# A nanobody against a cupin mannose-6-phosphate isomerase

The surface this nanobody covers is a patchwork of strands and loops, with exposed aromatic side chains beside a glycine-rich stretch. It belongs to a cupin-superfamily mannose-6-phosphate isomerase from Thiohalomonas denitrificans.

Target sequence: MRTYTIMPENGFHVLGKSDRSEAATMVLEAGETTGGADNRHSGSDQWLYVLQGSGEATVGDASVGLTPGMLLLIEAGETHQVSASPDGPLQTLNFYAPPAY

Starting nanobody: QVQLVESGGGSVQAGGSLRLSCAASGSISDFKTMGWFRQAPGKEREGVAALIVGPGFPYYADSVKGRFTVSLDNAKNTVYLQMNSLKPEDTALYYCAASLELGSGILLPSEVDYWGQGTQVTVSA

Here is the predicted structure of the unmutated complex.
């Protein structure tokens, strides 16, 4: 058994992984956007959970506003971009299945 | 085997903009991080910006934050550095870098697995 305390800090931080899944935090500062038009994980699904803050995710051609408590599935191979609101940082908890990092 | 080729360097007056490109000969999905370093005359090579391949998460040096933007285009195997509001202090030889590991955010030189040859950026007062 392994336990992790979620202490969201600016950046992308892998918390831990097994052979089958991986957990990471991603914290974007206010107004920051993930870079590039076609970010993707070719071999992993990504579950993105919003811990705090707000923003926007674009997955393929669809966009959704991000708010605390939202859980987003980004399937393997889907392009995506995530942005934090200009009002504050966006804090997320992410799971990759299988591990991506 | 992997080659990184920079382009887009040149001379510009202060306040101007340049866009650097770095084309990779292999798939950039093989790297965990790609980024940009610079070395000014008489100074050590320093990290400028980096991007985690996959999420596209960017890191910036404090000196360029808000002025520079790193991005990638997976279809073209290319990473870009958009440099706006350039200052004379930004004058340096700029290197593309790639790592097979996540590294420590913006990357340390010791974490880089592949270097480009460099492209000169000169900013006049």
């Amino acid at each position: 058994m392994r336990t992790y305390t979620i202490m969201p800090e600016n950046g992308f931080h892998v918390l831990g992984k097994s052979d089958r899944s991986e957990a990471a935090t991603m914290v974007l500062e206010a107004g920051e956007t993930t870079g590039g038009a076609d970010n993707r994980h070719s071999g992993s699904d990504q579950w993105l959970y919003v811990l705090q803050g707000s923003g926007e995710a674009t997955v393929g051609d669809a966009s959704v506003g991000l708010t605390p408590g939202m859980l987003l599935l980004i399937e393997a191979g889907e392009t995506h971009q995530v942005s934090a609101s200009p009002d504050g940082p966006l804090q997320t908890l992410n799971f990759y299945a299988p591990p991506a990092y | 085997q992997v080659q990184l080729v920079e382009s887009g360097g040149g001379s510009v007056q202060a306040g101007g903009s340049l866009r650097l490109s770095c084309a990779a000969s292999g798939s950039i999905s093989d790297f965990k991080t790609m980024g940009w370093f610079r070395q000014a005359p008489g100074k050590e090579r320093e990290g400028v910006a980096a991007l985690i391949v996959g999420p596209g998460f960017p890191y910036y040096a404090d000196s360029v934050k808000g002025r520079f933007t790193v991005s990638l285009d997976n279809a073209k195997n290319t990473v870009y550095l958009q440099m706006n509001s350039l200052k004379p202090e930004d004058t340096a030889l700029y290197y593309c870098a790639a790592s097979l590991e996540l590294g420590s955010g913006i990357l340390l030189p010791s974490e880089v697995d592949y270097w480009g040859q460099g492209t000169q950026v000169t900013v006049s007062a």

The nanobody's CDR2 loop makes most of the starting contacts, reaching target Phe12, Tyr101, Gly35 and the strand from Met26 to Leu28. Numbering runs sequentially along each chain, without an antibody scheme. Every structure and outcome here is computed, and nothing has been measured. Each step mutates the nanobody and compares it with the parent sequence, the best design up to that point.

1. What happens with leucine in place of Gly54 and proline in place of Tyr59? Gly54 makes a backbone hydrogen bond with target Arg40, while Tyr59 touches target Gly11 and bonds to the Phe12 backbone. Result: predicted affinity is much lower, and the pair is dropped. No reliable pose emerges. Added bulk at 54 or the lost tyrosine could each be responsible.

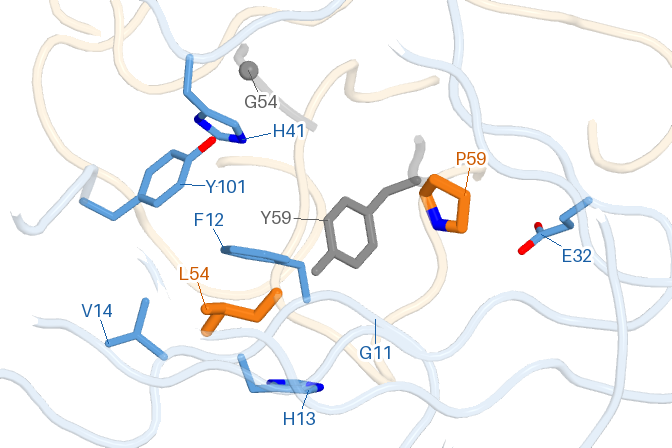
Leu54 and Pro59, laid onto the parent's pose near target Gly11, Phe12 and His41, with old side chains gray, new ones orange and target residues blue. Here and below, any dashes link polar atoms that lie close in one sampled model; the text goes by what most predictions agree on, which may be fewer bonds.

2. How does tyrosine fare in place of Phe57? The phenyl ring rests against target Gly11, Phe12, Met26, Val27 and Leu28. Result: the mutation is predicted to be advantageous and joins the parent sequence. Tyrosine keeps that packing and adds hydrogen bonds to the backbones of Gly11 and Val27. Its hydroxyl probably satisfies polar groups at the edge of this greasy patch.

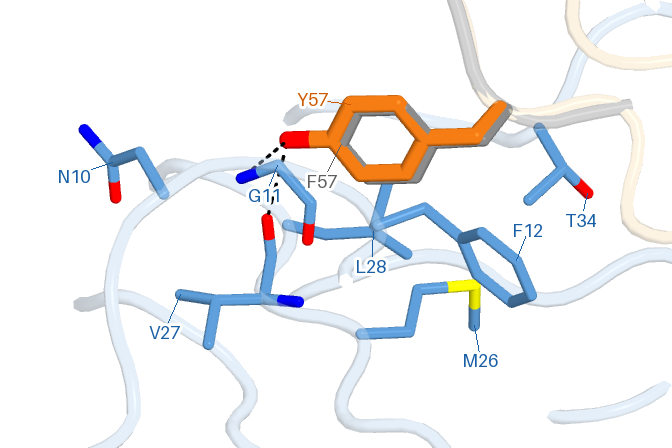
Tyrosine in place of Phe57, with target Gly11, Phe12 and Met26 to Leu28.

3. What about isoleucine in place of Pro55? The proline lies against target Phe12 and Tyr101. Result: the variant is superior by the score and becomes the parent. Ile55 touches target Phe12, Met26 and His41, and its backbone hydrogen-bonds to His41 and Tyr101. Removing the proline ring frees a backbone NH and may let the loop settle against these partners.

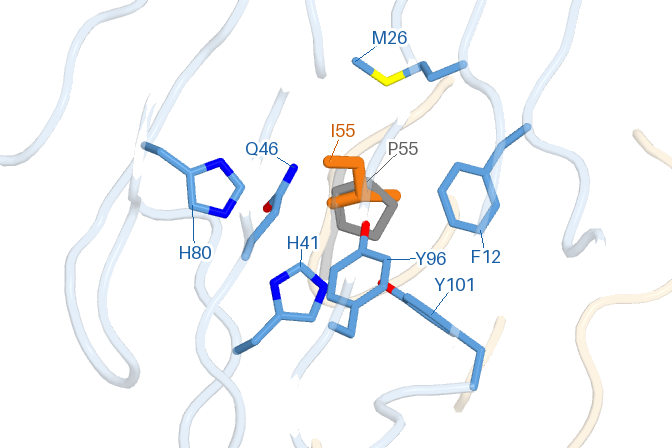
Isoleucine in place of Pro55, among target Phe12, Met26, His41 and Tyr101.

4. What does proline do in place of Ile52? This isoleucine contacts target Phe12 and Tyr101. Result: it is predicted to be severely damaging and is discarded. The complex has no dependable pose. Proline may both distort the start of CDR2 and cover the aromatic rings poorly.

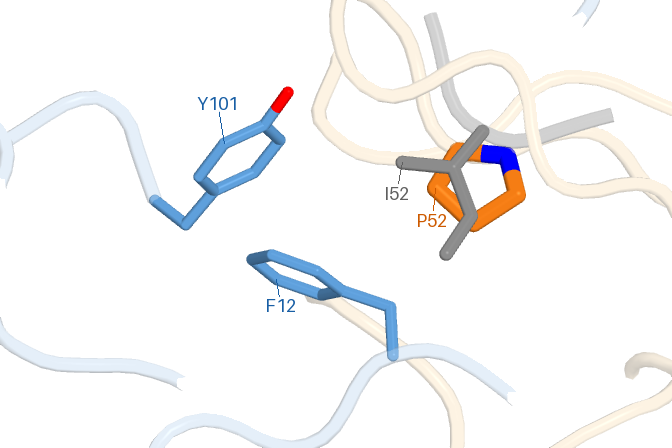
Proline in place of Ile52, near target Phe12 and Tyr101.

5. How about leucine in place of Ile52, together with valine in place of Gly56? Ile52 meets target Phe12 and Tyr101, and Gly56 bonds backbone to backbone with target Gly35. Result: the pair is far inferior by the score, so the parent stands. The binding pose is uncertain, and the loss cannot be assigned to either mutation.

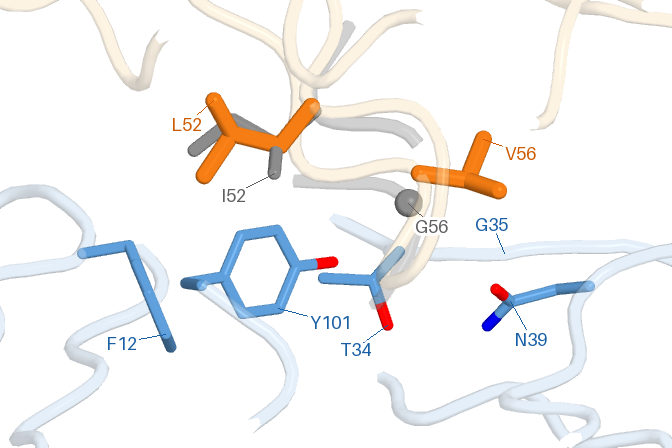
Leu52 and Val56, with target Phe12, Gly35, Asn39 and Tyr101.

6. What follows from alanine in place of Leu51 and histidine in place of Gly56? Both original residues meet target Gly35, the leucine by packing and the glycine by a hydrogen bond. Result: predicted affinity falls sharply, and neither is kept. Ala51 makes no lasting contact, while His56 presses against target Gly35 and Asn39. Binder Ile55 takes over the Gly35 bond but loses its bond to target His41, suggesting a displaced loop.

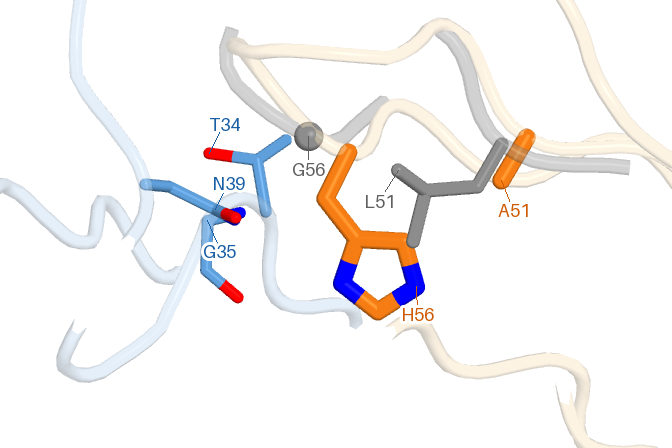
Ala51 and His56, beside target Thr34, Gly35 and Asn39.

7. What is the effect of serine in place of Gly54 and aspartate in place of Tyr59? The Gly54 backbone now bonds to target Arg40 and His80, and Tyr59 sits at target Gly11 and Phe12. Result: the combination is predicted to be highly damaging and is set aside. No trustworthy pose is found. As in step 1, the two positions change together, so their effects remain entangled.

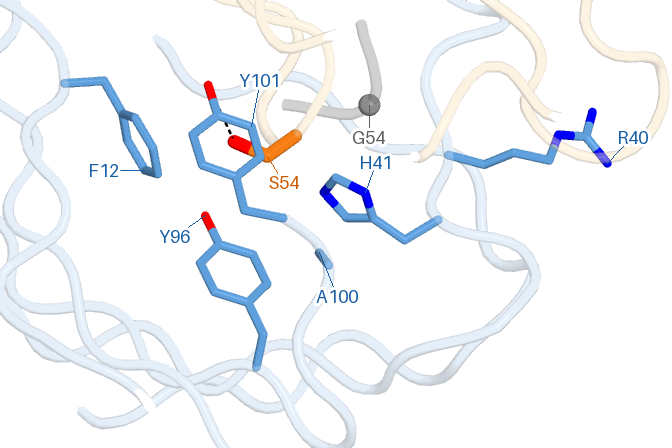
Serine in place of Gly54, near target Arg40, His41 and Tyr101.

8. How does arginine compare in place of Tyr57? The tyrosine fills the target patch around Phe12 and Met26 and bonds to the Gly11 and Val27 backbones. Result: it is predicted to be tolerated, ranking about level, and the parent keeps tyrosine. Arg57 preserves most of the packing and the Val27 bond, adding a hydrogen bond to target Asn10 and a salt bridge with target Glu32. Its long stem and polar tip plausibly stand in for ring and hydroxyl.

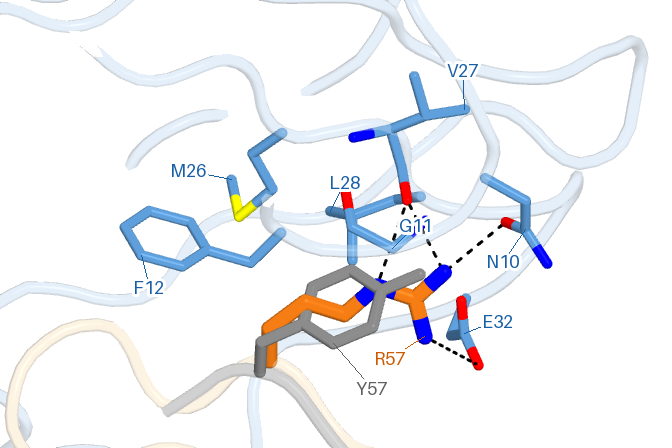
Arginine in place of Tyr57, with target Asn10, Phe12, Val27 and Glu32.

9. What happens with aspartate in place of Gly56? The glycine's contact is its backbone bond to target Gly35. Result: the variant is much inferior by the score and is dropped. The bond survives, and Asp56 also touches target Gly35 and Asn39, while binder Leu51 and Asn74 lose contacts. The tight approach may leave little room for a side chain, or the turn may need glycine's flexibility.

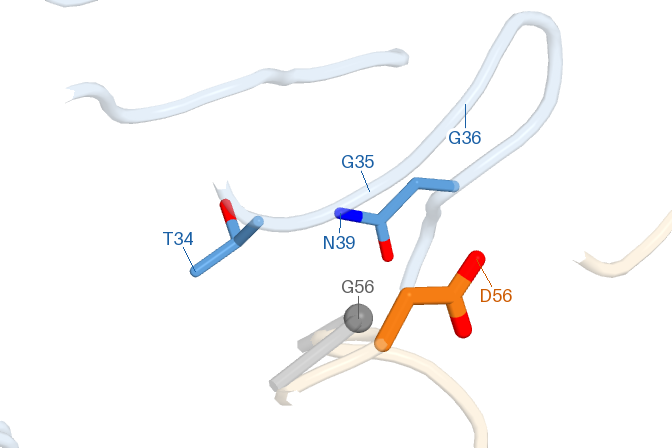
Aspartate in place of Gly56, beside target Gly35, Gly36 and Asn39.

10. What about isoleucine in place of Lys32? This CDR1 lysine leans on target Tyr101. Result: predicted affinity is essentially unchanged, and lysine stays. Ile32 touches the same ring, so the contact seems to depend on hydrocarbon surface more than on charge.

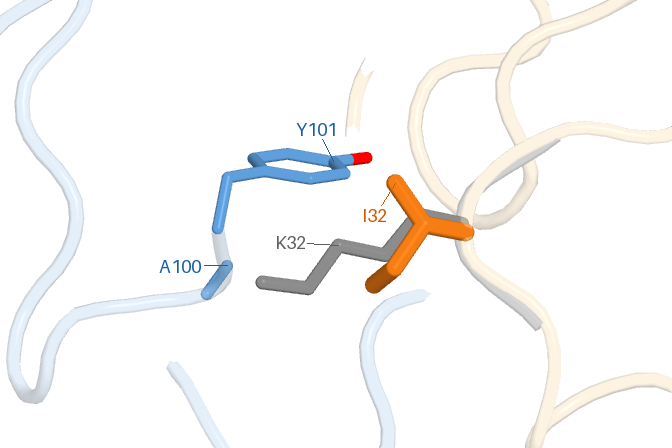
Isoleucine in place of Lys32, near target Ala100 and Tyr101.

11. How does tyrosine fare in place of Ile55? The isoleucine contacts target Phe12, Met26 and His41, with backbone bonds to His41 and Tyr101. Result: it is predicted to be damaging, and isoleucine remains. Tyr55 reaches target Thr34 and hydrogen-bonds to target Asn94, but loses His41 altogether. The larger ring probably pushes the loop away from that partner.

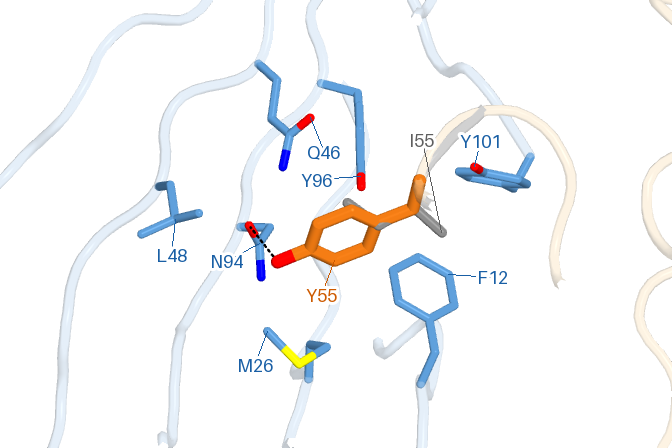
Tyrosine in place of Ile55, with target Phe12, Met26, Asn94 and Tyr101.

12. What comes of isoleucine in place of Val53 and valine in place of Ile55? Both positions make backbone bonds to target Tyr101, and Ile55 also engages target Phe12, Met26 and His41. Result: predicted affinity is higher, and both mutations enter the parent sequence. Their backbone bonds persist, though Val55 packs only against Phe12. Binder Leu51 leaves target Gly35, and binder Asn74 loses a bond to target Asp38. The contacts do not explain the gain, and neither mutation can be credited alone.

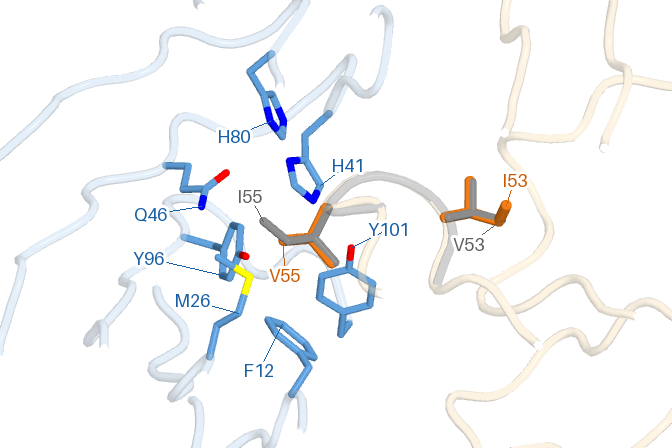
Ile53 and Val55, near target Phe12, His41 and Tyr101.

13. What does leucine do in place of Tyr57? The tyrosine combines packing around target Phe12 and Met26 with bonds to the Gly11 and Val27 backbones. Result: the variant is far inferior by the score and is not kept. Leu57 retains most of the packing but loses the Gly11 bond and all contact with Val27. Hydrophobicity alone appears insufficient here.

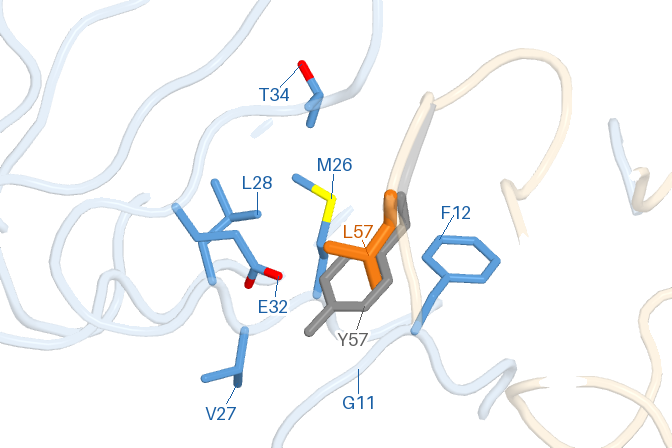
Leucine in place of Tyr57, with target Gly11, Phe12 and Met26 to Leu28.

14. How about aspartate in place of Ser104? This CDR3 serine has no consistent contact with the target. Result: predicted affinity is lower, so serine stays. Asp104 only grazes target His13, and binder Gly54 loses its bond to target His80. The effect may be indirect, since the local contacts offer little explanation.

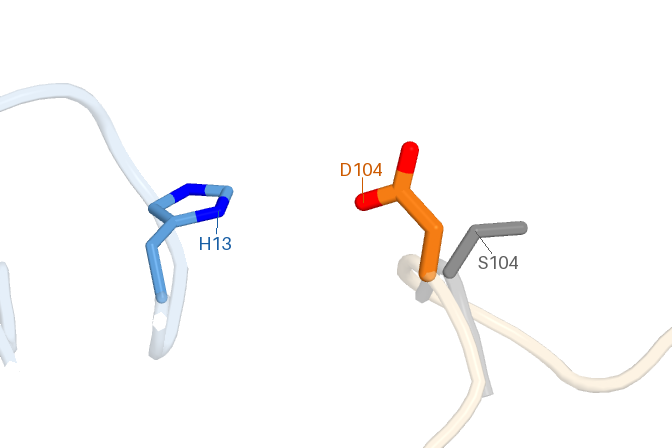
Aspartate in place of Ser104, near target His13.

15. What is the effect of phenylalanine in place of Pro58? The proline just brushes target Thr33 and Thr34. Result: it is predicted to be strongly damaging and is discarded. Phe58 lies against target Gly35, and binder Gly54 and Val55 gain bonds to target Asn39. However, Gly54 loses target Arg40 and binder Tyr57 no longer packs against target Val27. Proline may matter mainly for holding the loop's shape.

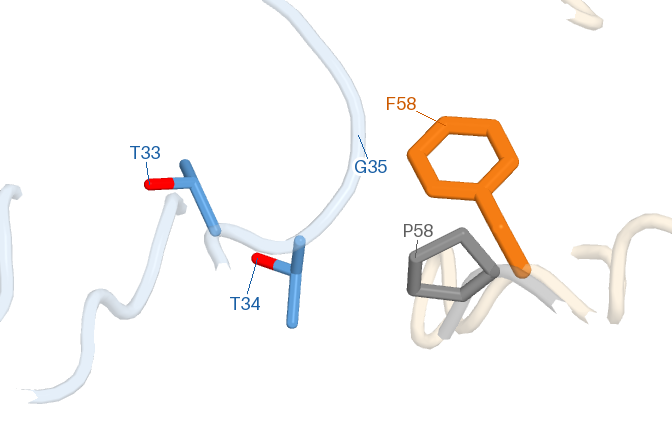
Phenylalanine in place of Pro58, beside target Thr33, Thr34 and Gly35.

16. How does tryptophan compare in place of Tyr57? Tyrosine spans target Gly11, Phe12 and Met26 to Leu28, bonding to the Gly11 and Val27 backbones. Result: predicted affinity drops steeply, and the parent is unchanged. Trp57 keeps much of the packing but makes neither bond, and binder Gly54 and Val55 lose bonds to target His80 and His41. The wider ring likely misplaces its donor and shifts the loop.

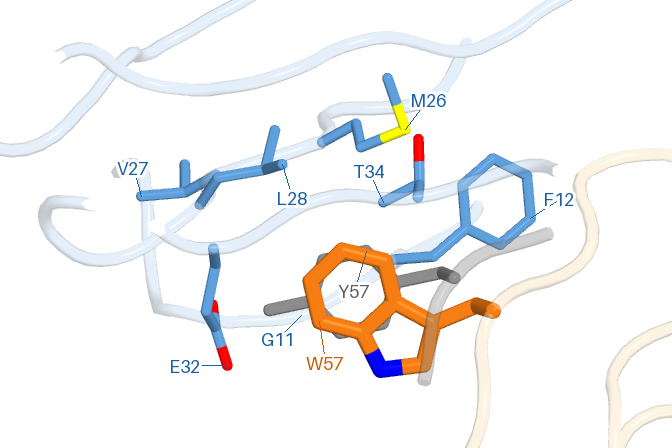
Tryptophan in place of Tyr57, with target Gly11, Phe12 and Met26 to Leu28.

17. What follows from arginine in place of both Ile52 and Leu102? In the parent, each touches target Phe12 and Tyr101. Result: the pair is greatly inferior by the score and is dropped. Arg52 keeps only Tyr101, Arg102 moves to target Val14, and binder Lys32 loses its contacts. Charged groups probably suit this aromatic surface poorly, though either mutation could dominate.

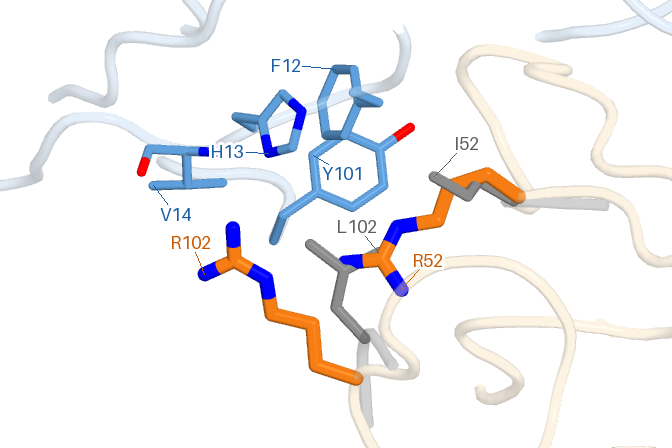
Arg52 and Arg102, around target Phe12, Val14 and Tyr101.

18. What happens with leucine in place of Gly56? The glycine pairs through its backbone with target Gly35. Result: it is predicted to be very damaging, and glycine remains. Leu56 holds that bond and touches target Gly35, Gly36 and Asn39, but binder Gly54 loses its bonds to target Arg40 and His80. Since aspartate also fares badly, the problem seems to be having a side chain here, whatever its charge.

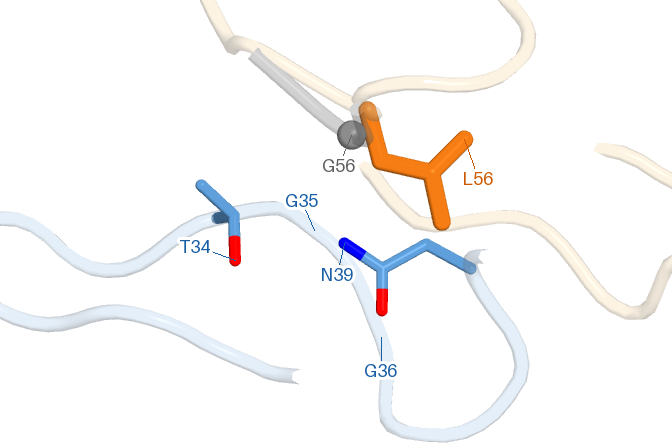
Leucine in place of Gly56, beside target Gly35, Gly36 and Asn39.

19. What about glutamine in place of Ile52? The isoleucine bridges target Phe12 and Tyr101. Result: predicted affinity is far lower, and the mutation is not kept. Gln52 touches Phe12 but loses Tyr101. A flexible, polar side chain presumably fits between these rings less well than a branched hydrocarbon.

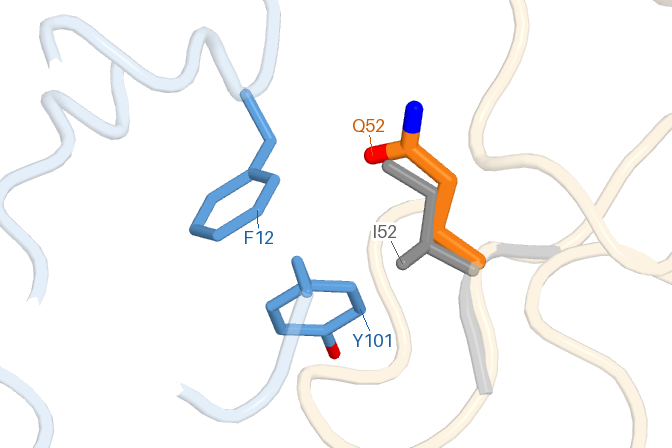
Glutamine in place of Ile52, with target Phe12 and Tyr101.

The best design overall comes from step 12, with isoleucine in place of Val53, valine in place of Pro55 and tyrosine in place of Phe57. It has a confidently modelled interface and is far superior to the start by the score.

Final nanobody: QVQLVESGGGSVQAGGSLRLSCAASGSISDFKTMGWFRQAPGKEREGVAALIIGVGYPYYADSVKGRFTVSLDNAKNTVYLQMNSLKPEDTALYYCAASLELGSGILLPSEVDYWGQGTQVTVSA

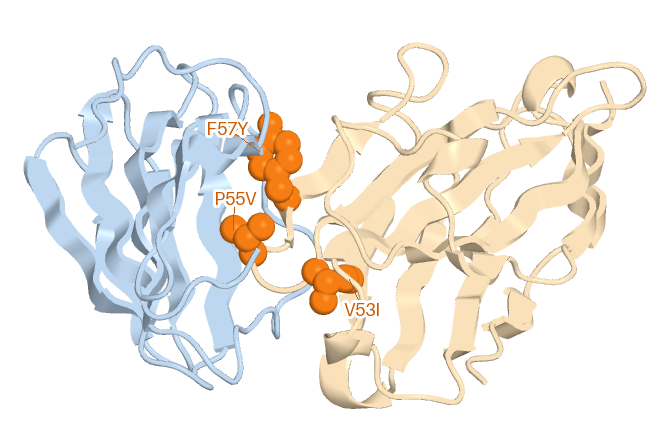
The final complex, with the target pale blue, the nanobody pale orange and side chains that differ from the start as orange spheres.

For this target, the predictions favor a CDR2 that covers the aromatic residues while bringing its backbone close to the neighboring loops. Binder position 52 does best with isoleucine against target Phe12 and Tyr101, which binder Leu102 and Lys32 help cover. Position 55 prefers a compact, branched side chain with backbone bonds to target His41 and Tyr101, with valine tested only alongside Ile53. Position 57 wants packing plus a donor that reaches the target's Val27 backbone, as tyrosine and arginine provide.

The predictions also favor keeping binder Gly56 and Pro58. Gly54 and Tyr59 look worth preserving, although they are only ever mutated together. They argue against proline or glutamine at 52, tyrosine at 55, leucine or tryptophan at 57, aspartate at 104, and any added side chain that crowds the target's Gly35 loop.